User: The target is the Retrotransposon Copia-like N-terminal domain-containing protein from Acereae, possibly just one domain of it.

Target sequence: MANNQSNNSSTTQSPNASSSSTKAMDFSSLAKTLSLNLTLKLDHTNYIYWKTQVLTAIEALDLEGFITGEKTPPPKLITVETGDTTEQQENPDFLNFKKSDKLLMSWIFSTLTPSVLGQVTNSKSSFKVWSKIERTYA

Starting binder: SDSSITEDIIKYLLDILEELAESIKEEIKKNPNNETYYEELFFVIVLKIQFKYYLDENGGGGGYPPSFEGIDFDDIDEDEIIEYIKILIDEI

The two are predicted to dock like this:
């Protein structure tokens, strides 16, 4: 499926495989959503239409857990044995979770008109941004 | 006041996106055959352009984003990526 979209100009190979620890984003679907969102941004008149399109893209990428709160961050640190000792290291799954959440949050912000963007100012996660939008416009 | 607050949020988001871009470029250096990292970098660059466009449109500049001079994506042909982003924006 993903092989059909991005074959024509990239220096990268076209993988079909999922990542092992965090589901890889399907950027072909996200690029189509991004193209749509350059022409439709949330304002006070179009919430239902905006939500339908944006939520469809989020669900297609299996990212809905970030906006529902069902996907919780993994532990920040993990314990690793190194020879005869143990130590704590940054958990790669936590770093991947934070990266994915920051990317999704930034994308959601890009679908907002500047006036709406100012109304979600203190939201620092995709869950909080989405919840604020729903409380404001639903 | 609201316009100043919106501009501050956009600058904050641009800082986040710059940090993410640098992190992704480091992953590409480690794993140059992993297409997912290139797709993530593409996505980050598109978002950066969109937010820079917001600043120009609402900050009194107007028009399209300025040149991408000074964007340095070591060991990656990021000029190709930037060109595709410009084409995508123009086609929309």

Reply: Every structure and every effect on binding described here comes from computation, not from an experiment.

User: What happens if the binder takes Asn58 to His, Glu80 to Ser and Tyr84 to His?

Reply: Predicted affinity holds about level, so the starting binder remains the template. Asn58, on the second helix, only grazes the target's Pro114, and His58 loses that touch. The other positions, on the third helix, make no lasting target contact before or after.

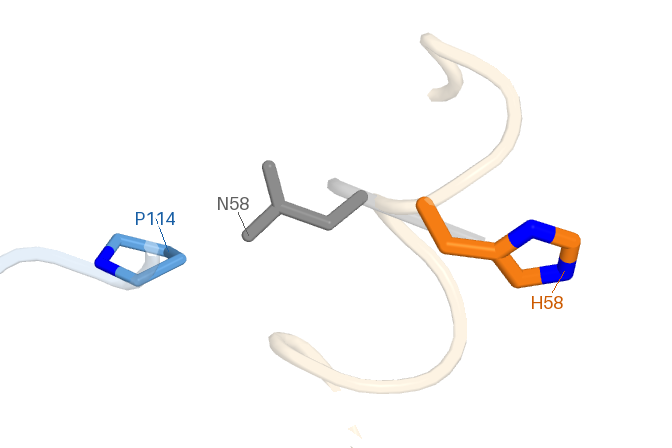
Asn58 to His near the target's Pro114, with the old side chain gray, the new one orange and target residues blue. Here and below, any dashes link polar atoms that lie close in one sampled model; the discussion ignores those that don't recur across predictions.

User: What about Ile5 to Arg, Glu7 to Ile and Ile24 to Thr, all on the first helix?

Reply: Predicted affinity rises, and this mutant becomes the template. Ile5 hardly reaches the target's Thr121, whereas the longer Arg5 lies against Thr121 and Gly118 and hydrogen-bonds to the Gly118 backbone. Thr24 brushes the target's Lys99, and position 7 stays clear. Arginine plausibly helps, though the pose also shifts and no edit is tested alone.

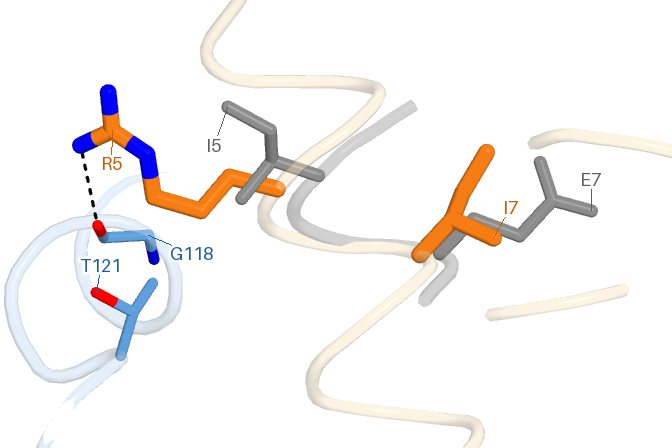
Ile5 to Arg and Glu7 to Ile, with the target's Gly118 and Thr121.

User: Next, Ile9 to Ala, Leu13 to Val and Glu40 to Thr?

Reply: Predicted affinity rises again, and all three carry forward. Ala9 keeps the target's Leu117 and Thr121 but releases Phe109, while Val13 keeps Phe109 and adds Leu117. Thr40 gives up a salt bridge to the target's Lys99 but still meets Leu103. Smaller side chains may let the helices settle differently: the binder's Glu19 now pairs with the target's Lys102, and its Tyr12 reaches the target's Phe109 and Ser123.

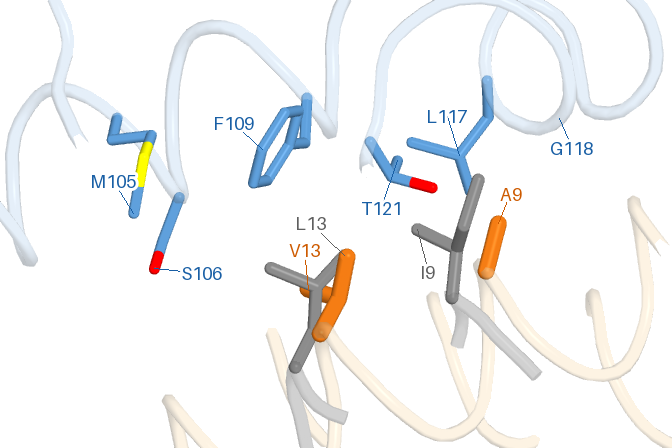
Ile9 to Ala and Leu13 to Val, with the target's Phe109, Leu117 and Thr121.

User: And Glu19 to Leu, Leu47 to Phe and Phe51 to Leu?

Reply: Predicted affinity falls sharply, so the template stays. Leu19 cannot form the salt bridge to the target's Lys102. On the second helix, Phe47 trades the target's Ser106 for Phe109 and Ser110, while Leu51 loses Phe109, Ser110 and Leu117. A ring at 47 apparently does not make up for these losses.

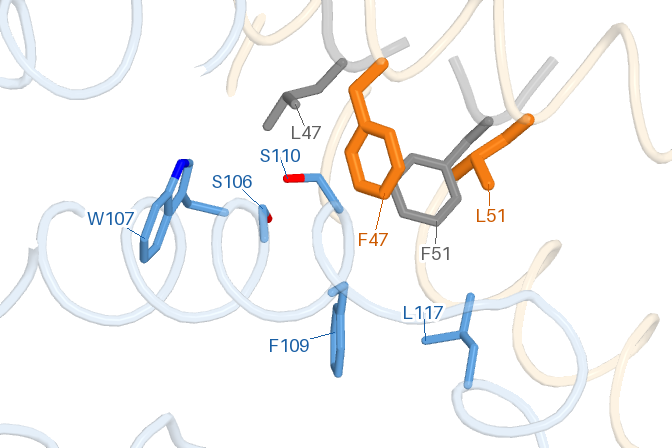
Leu47 to Phe and Phe51 to Leu, with the target's Ser106, Phe109, Ser110 and Leu117.

User: How do Leu20 to Tyr, Thr40 to Ser and Asn58 to Gln fare?

Reply: There is a large fall in predicted affinity, with no reliable bound structure. The template's Leu20 rests against the target's Lys102 and Leu103, where tyrosine may be too bulky. Ser40 also lacks a methyl group that may help Thr40 meet Leu103.

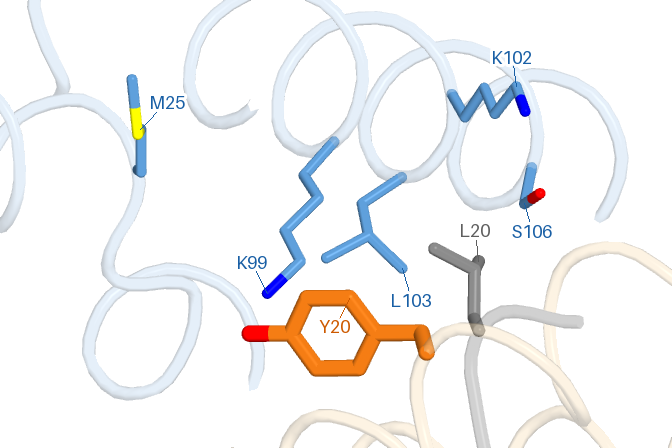
Leu20 to Tyr, with the target's Lys99, Lys102 and Leu103.

User: What of Ile10 to Thr, Ile16 to Val and Glu39 to Gln?

Reply: Predicted affinity falls steeply. Thr10 still skims the target's Leu117, Val16 still meets Lys102, and Gln39 loosens the contact with Ser28. The pose shifts, and the binder's Phe43 loses the target's Leu30, but these modest changes don't explain so large a fall.

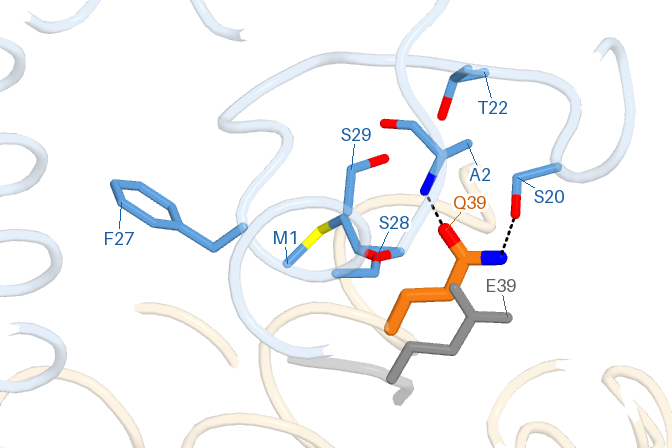
Glu39 to Gln, with the target's Phe27, Ser28 and Ser29.

User: Suppose we make Ile10 to Val, Glu19 to Ala and Tyr54 to Asn?

Reply: Predicted affinity falls a long way. Ala19 loses the bridge to the target's Lys102. Tyr54 touches the target's Pro114 and hydrogen-bonds to the Leu112 backbone, while the shorter Asn54 finds no steady partner. Val10 stays marginal, so the two lost anchors are the likelier causes.

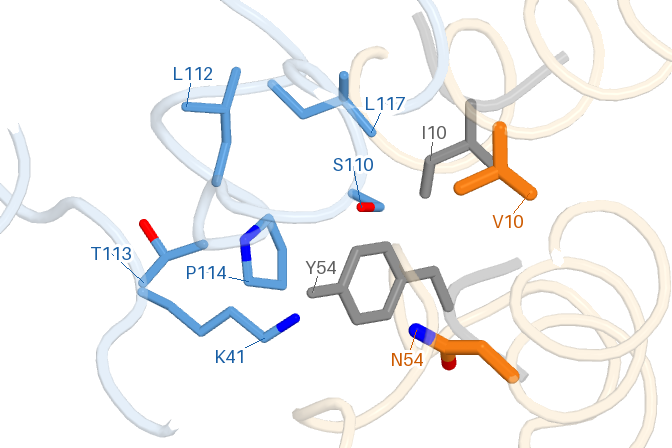
Tyr54 to Asn and Ile10 to Val, with the target's Leu112, Pro114 and Leu117.

User: Ile16 to Asn, Leu20 to Ile and Phe51 to Tyr?

Reply: The fall in predicted affinity is large, and the binding position is uncertain. Asn16 puts a polar group where isoleucine meets the target's Lys102, and Ile20 changes the branching beside it. Tyr51 adds a hydroxyl that may be costly to bury near the target's Phe109 and Leu117.

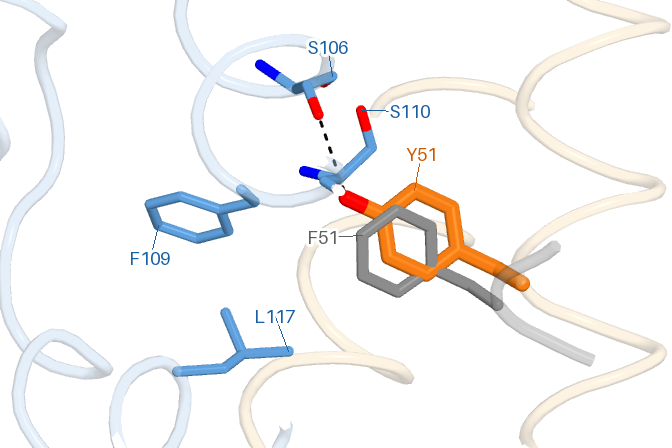
Phe51 to Tyr, with the target's Phe109, Ser110 and Leu117.

User: What follows from Leu17 to Phe, Glu19 to Asp and Phe43 to Tyr?

Reply: Predicted affinity falls heavily, without a trustworthy pose. The template's Phe43 sits among the target's Leu30, Ala31, Leu103 and Trp107, a nonpolar patch that may reject a hydroxyl. Asp19 may be too short for its salt bridge, and Phe17 adds bulk near the target's Ser106.

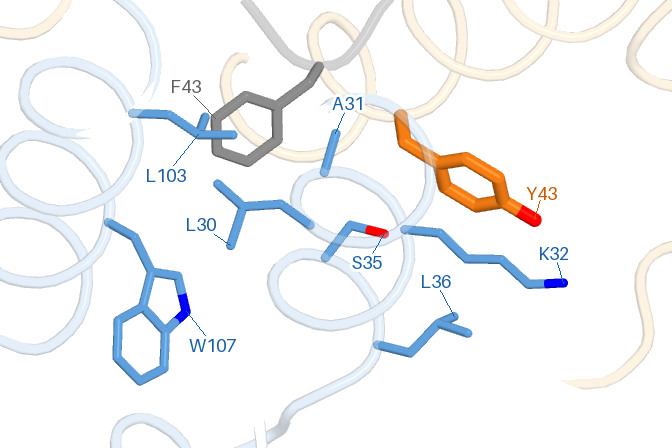
Phe43 to Tyr, with the target's Leu30, Ala31, Leu103 and Trp107.

User: And Val13 to Phe, Leu20 to Met and Tyr54 to Phe?

Reply: Again predicted affinity falls far, and no dependable complex emerges. Phe13 could crowd the target's Phe109 and Leu117, Met20 reshapes the contact with Lys102 and Leu103, and Phe54 has no hydroxyl to offer the Leu112 backbone.

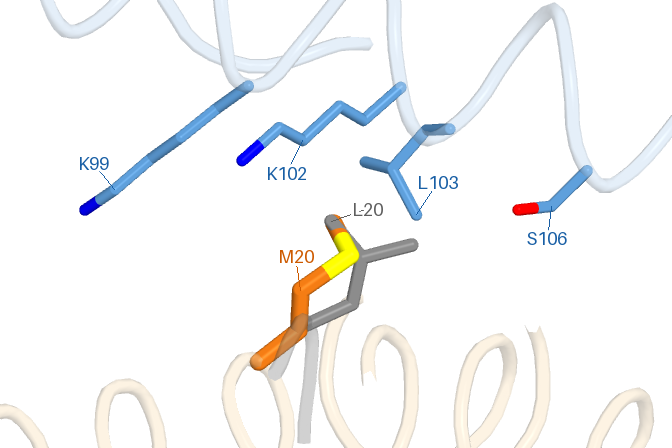
Leu20 to Met, with the target's Lys102 and Leu103.

User: How about Tyr12 to Phe, Ile16 to Gln, Glu19 to Asp and Phe51 to Leu?

Reply: Predicted affinity falls sharply, leaving the pose unresolved. Phe12 lacks the hydroxyl for bonding to the target's Ser123 backbone, Gln16 and Asp19 both alter contacts with Lys102, and Leu51 removes the ring beside Phe109. Any of these could contribute.

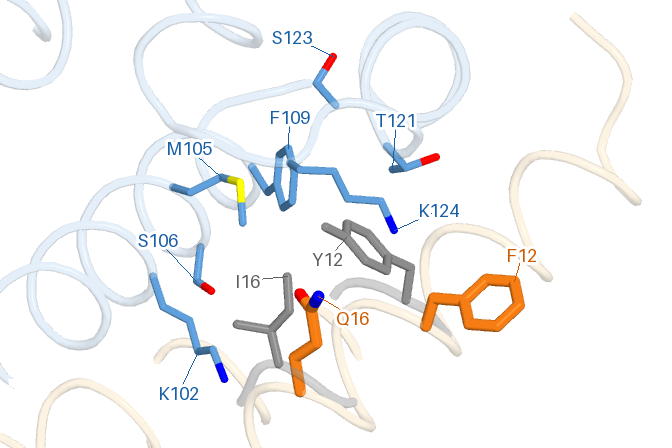
Tyr12 to Phe and Ile16 to Gln, with the target's Lys102, Phe109 and Ser123.

User: What do Thr6 to Ile, Tyr54 to Glu, Pro65 to His and Gly70 to Glu do?

Reply: They raise predicted affinity, making this mutant the template. Ile6 keeps the target's Pro114 and adds Ser115. Glu54 exchanges the target's Leu112 and Pro114 for a salt bridge with Lys41, which neutral asparagine and phenylalanine cannot form. Loop positions 65 and 70 stay off the target, so the first two edits are the likelier contributors, even as the binder's Tyr12 loses the target's Phe109 and Ser123.

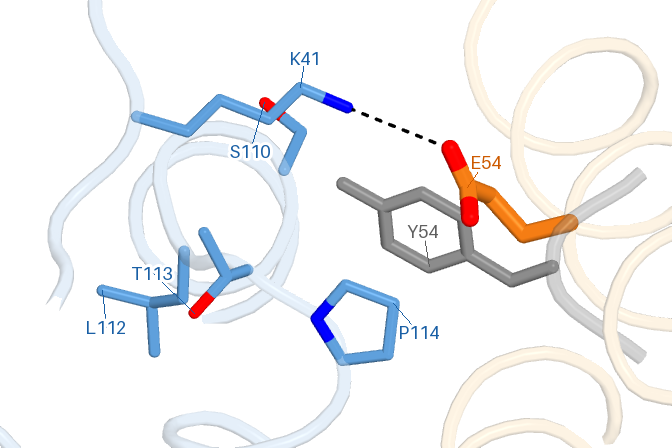
Tyr54 to Glu, with the target's Lys41, Leu112 and Pro114.

User: Then Leu17 to Gln, Glu27 to Lys and Phe43 to Met?

Reply: Predicted affinity takes a steep fall. Gln17 and Lys27 gain hydrogen bonds to the target's Ser106 and Asn96, respectively, but Met43 keeps only Leu103, losing Phe27, Ala31 and Trp107. The new bonds seem a poor trade for the ring's broad nonpolar contact.

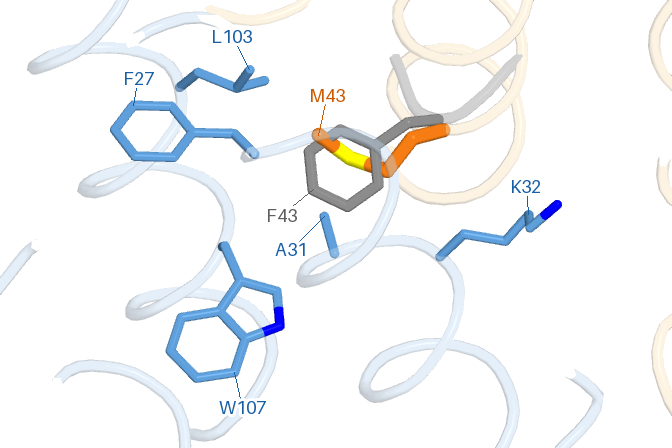
Phe43 to Met, with the target's Phe27, Ala31, Leu103 and Trp107.

User: Ile6 to Ala, Leu20 to Val, Leu88 to Ile and Glu91 to Asp?

Reply: Predicted affinity falls, though less drastically. Ala6 loses the target's Ser115, while Val20 retains Lys99, Lys102 and Leu103, and the two third-helix edits lie off the target. The binder's Val13 and Thr40 also lose contacts as the pose moves, suggesting a looser fit.

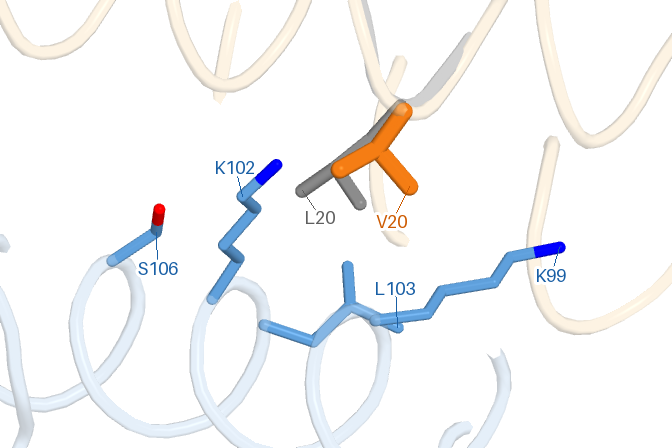
Leu20 to Val, with the target's Lys99, Lys102 and Leu103.

User: What if Ile6 to Ala comes with Leu17 to Arg and Leu47 to Gln?

Reply: Predicted affinity falls greatly, and the binder cannot be placed with confidence. Ala6 shrinks a contacting side chain, and both leucines lie by the target's Ser106, where charged or polar replacements may be hard to bury.

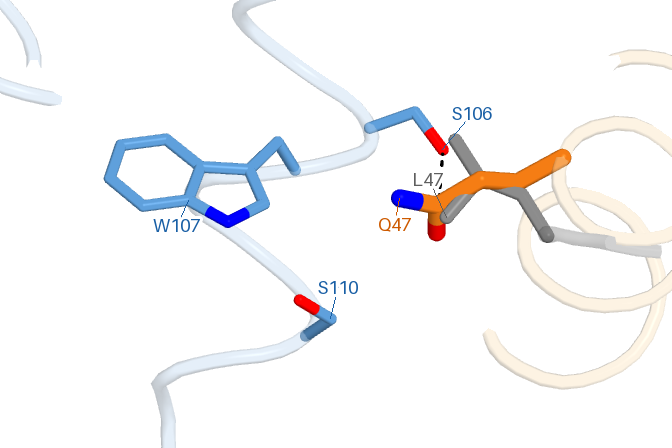
Leu47 to Gln, with the target's Ser106, Trp107 and Ser110.

User: And Ala9 to Leu, Tyr12 to His, Leu20 to Ile and Gln50 to Lys?

Reply: A large fall in predicted affinity follows. Leu9 keeps alanine's partners and Lys50 stays marginal, but His12 loses the target's Thr121 and Ile20 loses Lys102. The binder's Ile6 and Val13 shed contacts too, perhaps because the bulkier Leu9 displaces the first helix.

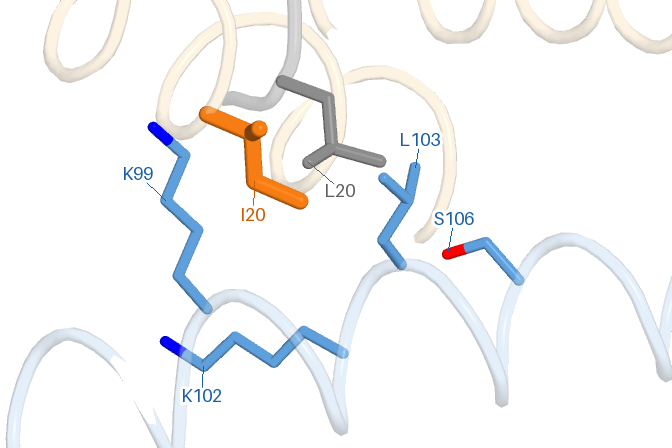
Leu20 to Ile, with the target's Lys99, Lys102 and Leu103.

User: What about Lys30 to Asn, Ile76 to Val and Ile92 to Leu?

Reply: Predicted affinity is essentially unchanged, and the edits are not kept. Positions 30 and 76 remain off the target, and Leu92, at the binder's tail, only brushes the target's Ala31 and Leu34.

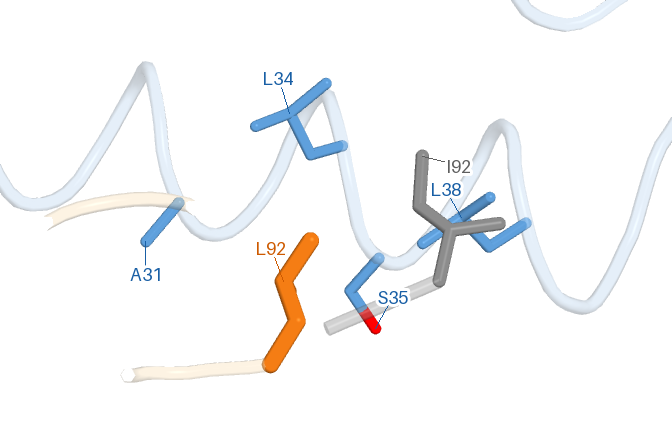
Ile92 to Leu near the target's Ala31 and Leu34, with the old binder overlaid on the new pose.

User: Leu20 to Gly, Leu47 to Glu and Leu88 to His?

Reply: Predicted affinity falls severely, with no credible pose. Gly20 removes the side chain meeting the target's Lys99, Lys102 and Leu103, and may weaken the helix. Glu47 could bury a charge beside the target's Ser106, while Leu88 has only a faint touch on Ser35 to lose.

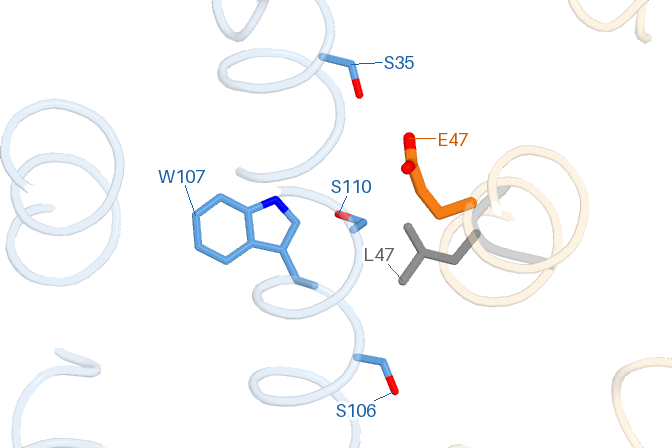
Leu47 to Glu near the target's Ser106 and Trp107, with the mutant overlaid on the template's pose.

User: Which design comes out best?

Reply: The standing template, with a confidently modelled interface and predicted affinity far above the start. It carries Arg5, Ile6, Ile7, Ala9, Val13, Thr24, Thr40, Glu54, His65 and Glu70.

Final sequence: SDSSRIIDAIKYVLDILEELAESTKEEIKKNPNNETYYETLFFVIVLKIQFKYELDENGGGGGYHPSFEEIDFDDIDEDEIIEYIKILIDEI

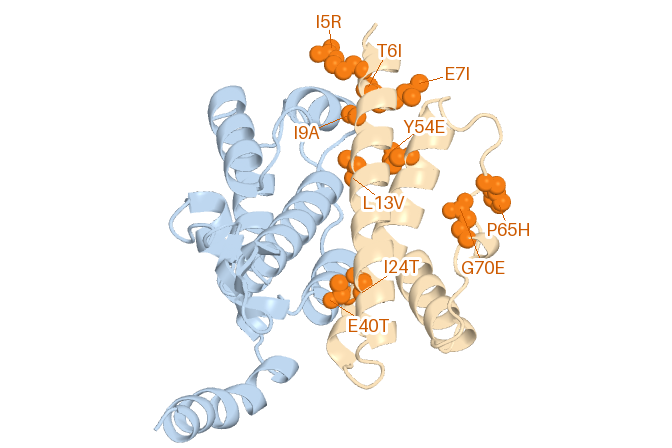
The final complex, with the target pale blue, the binder pale orange and side chains changed from the start as orange spheres.

User: What does this target want from a binder?

Reply: The predictions favor two helices presenting a closely fitted nonpolar face. Binder Phe43 covers the target's Phe27, Ala31, Leu103 and Trp107, and binder Phe51 covers its Phe109, Ser110 and Leu117. Binder Leu20 and Leu47 meet the target's Leu103 and Ser106, respectively, while the small Ala9 and Val13 sit against its Leu117.

Around that core, they favor glutamates at binder positions 19 and 54 for the target's Lys102 and Lys41, with binder Arg5 and Ile6 reaching the target's Gly118 and Pro114.

They disfavor replacing either phenylalanine or either leucine, enlarging positions 9 and 13, shortening or neutralizing Glu19, and putting polar side chains at 16 or 17. Since edits always come in groups, each preference is an inference.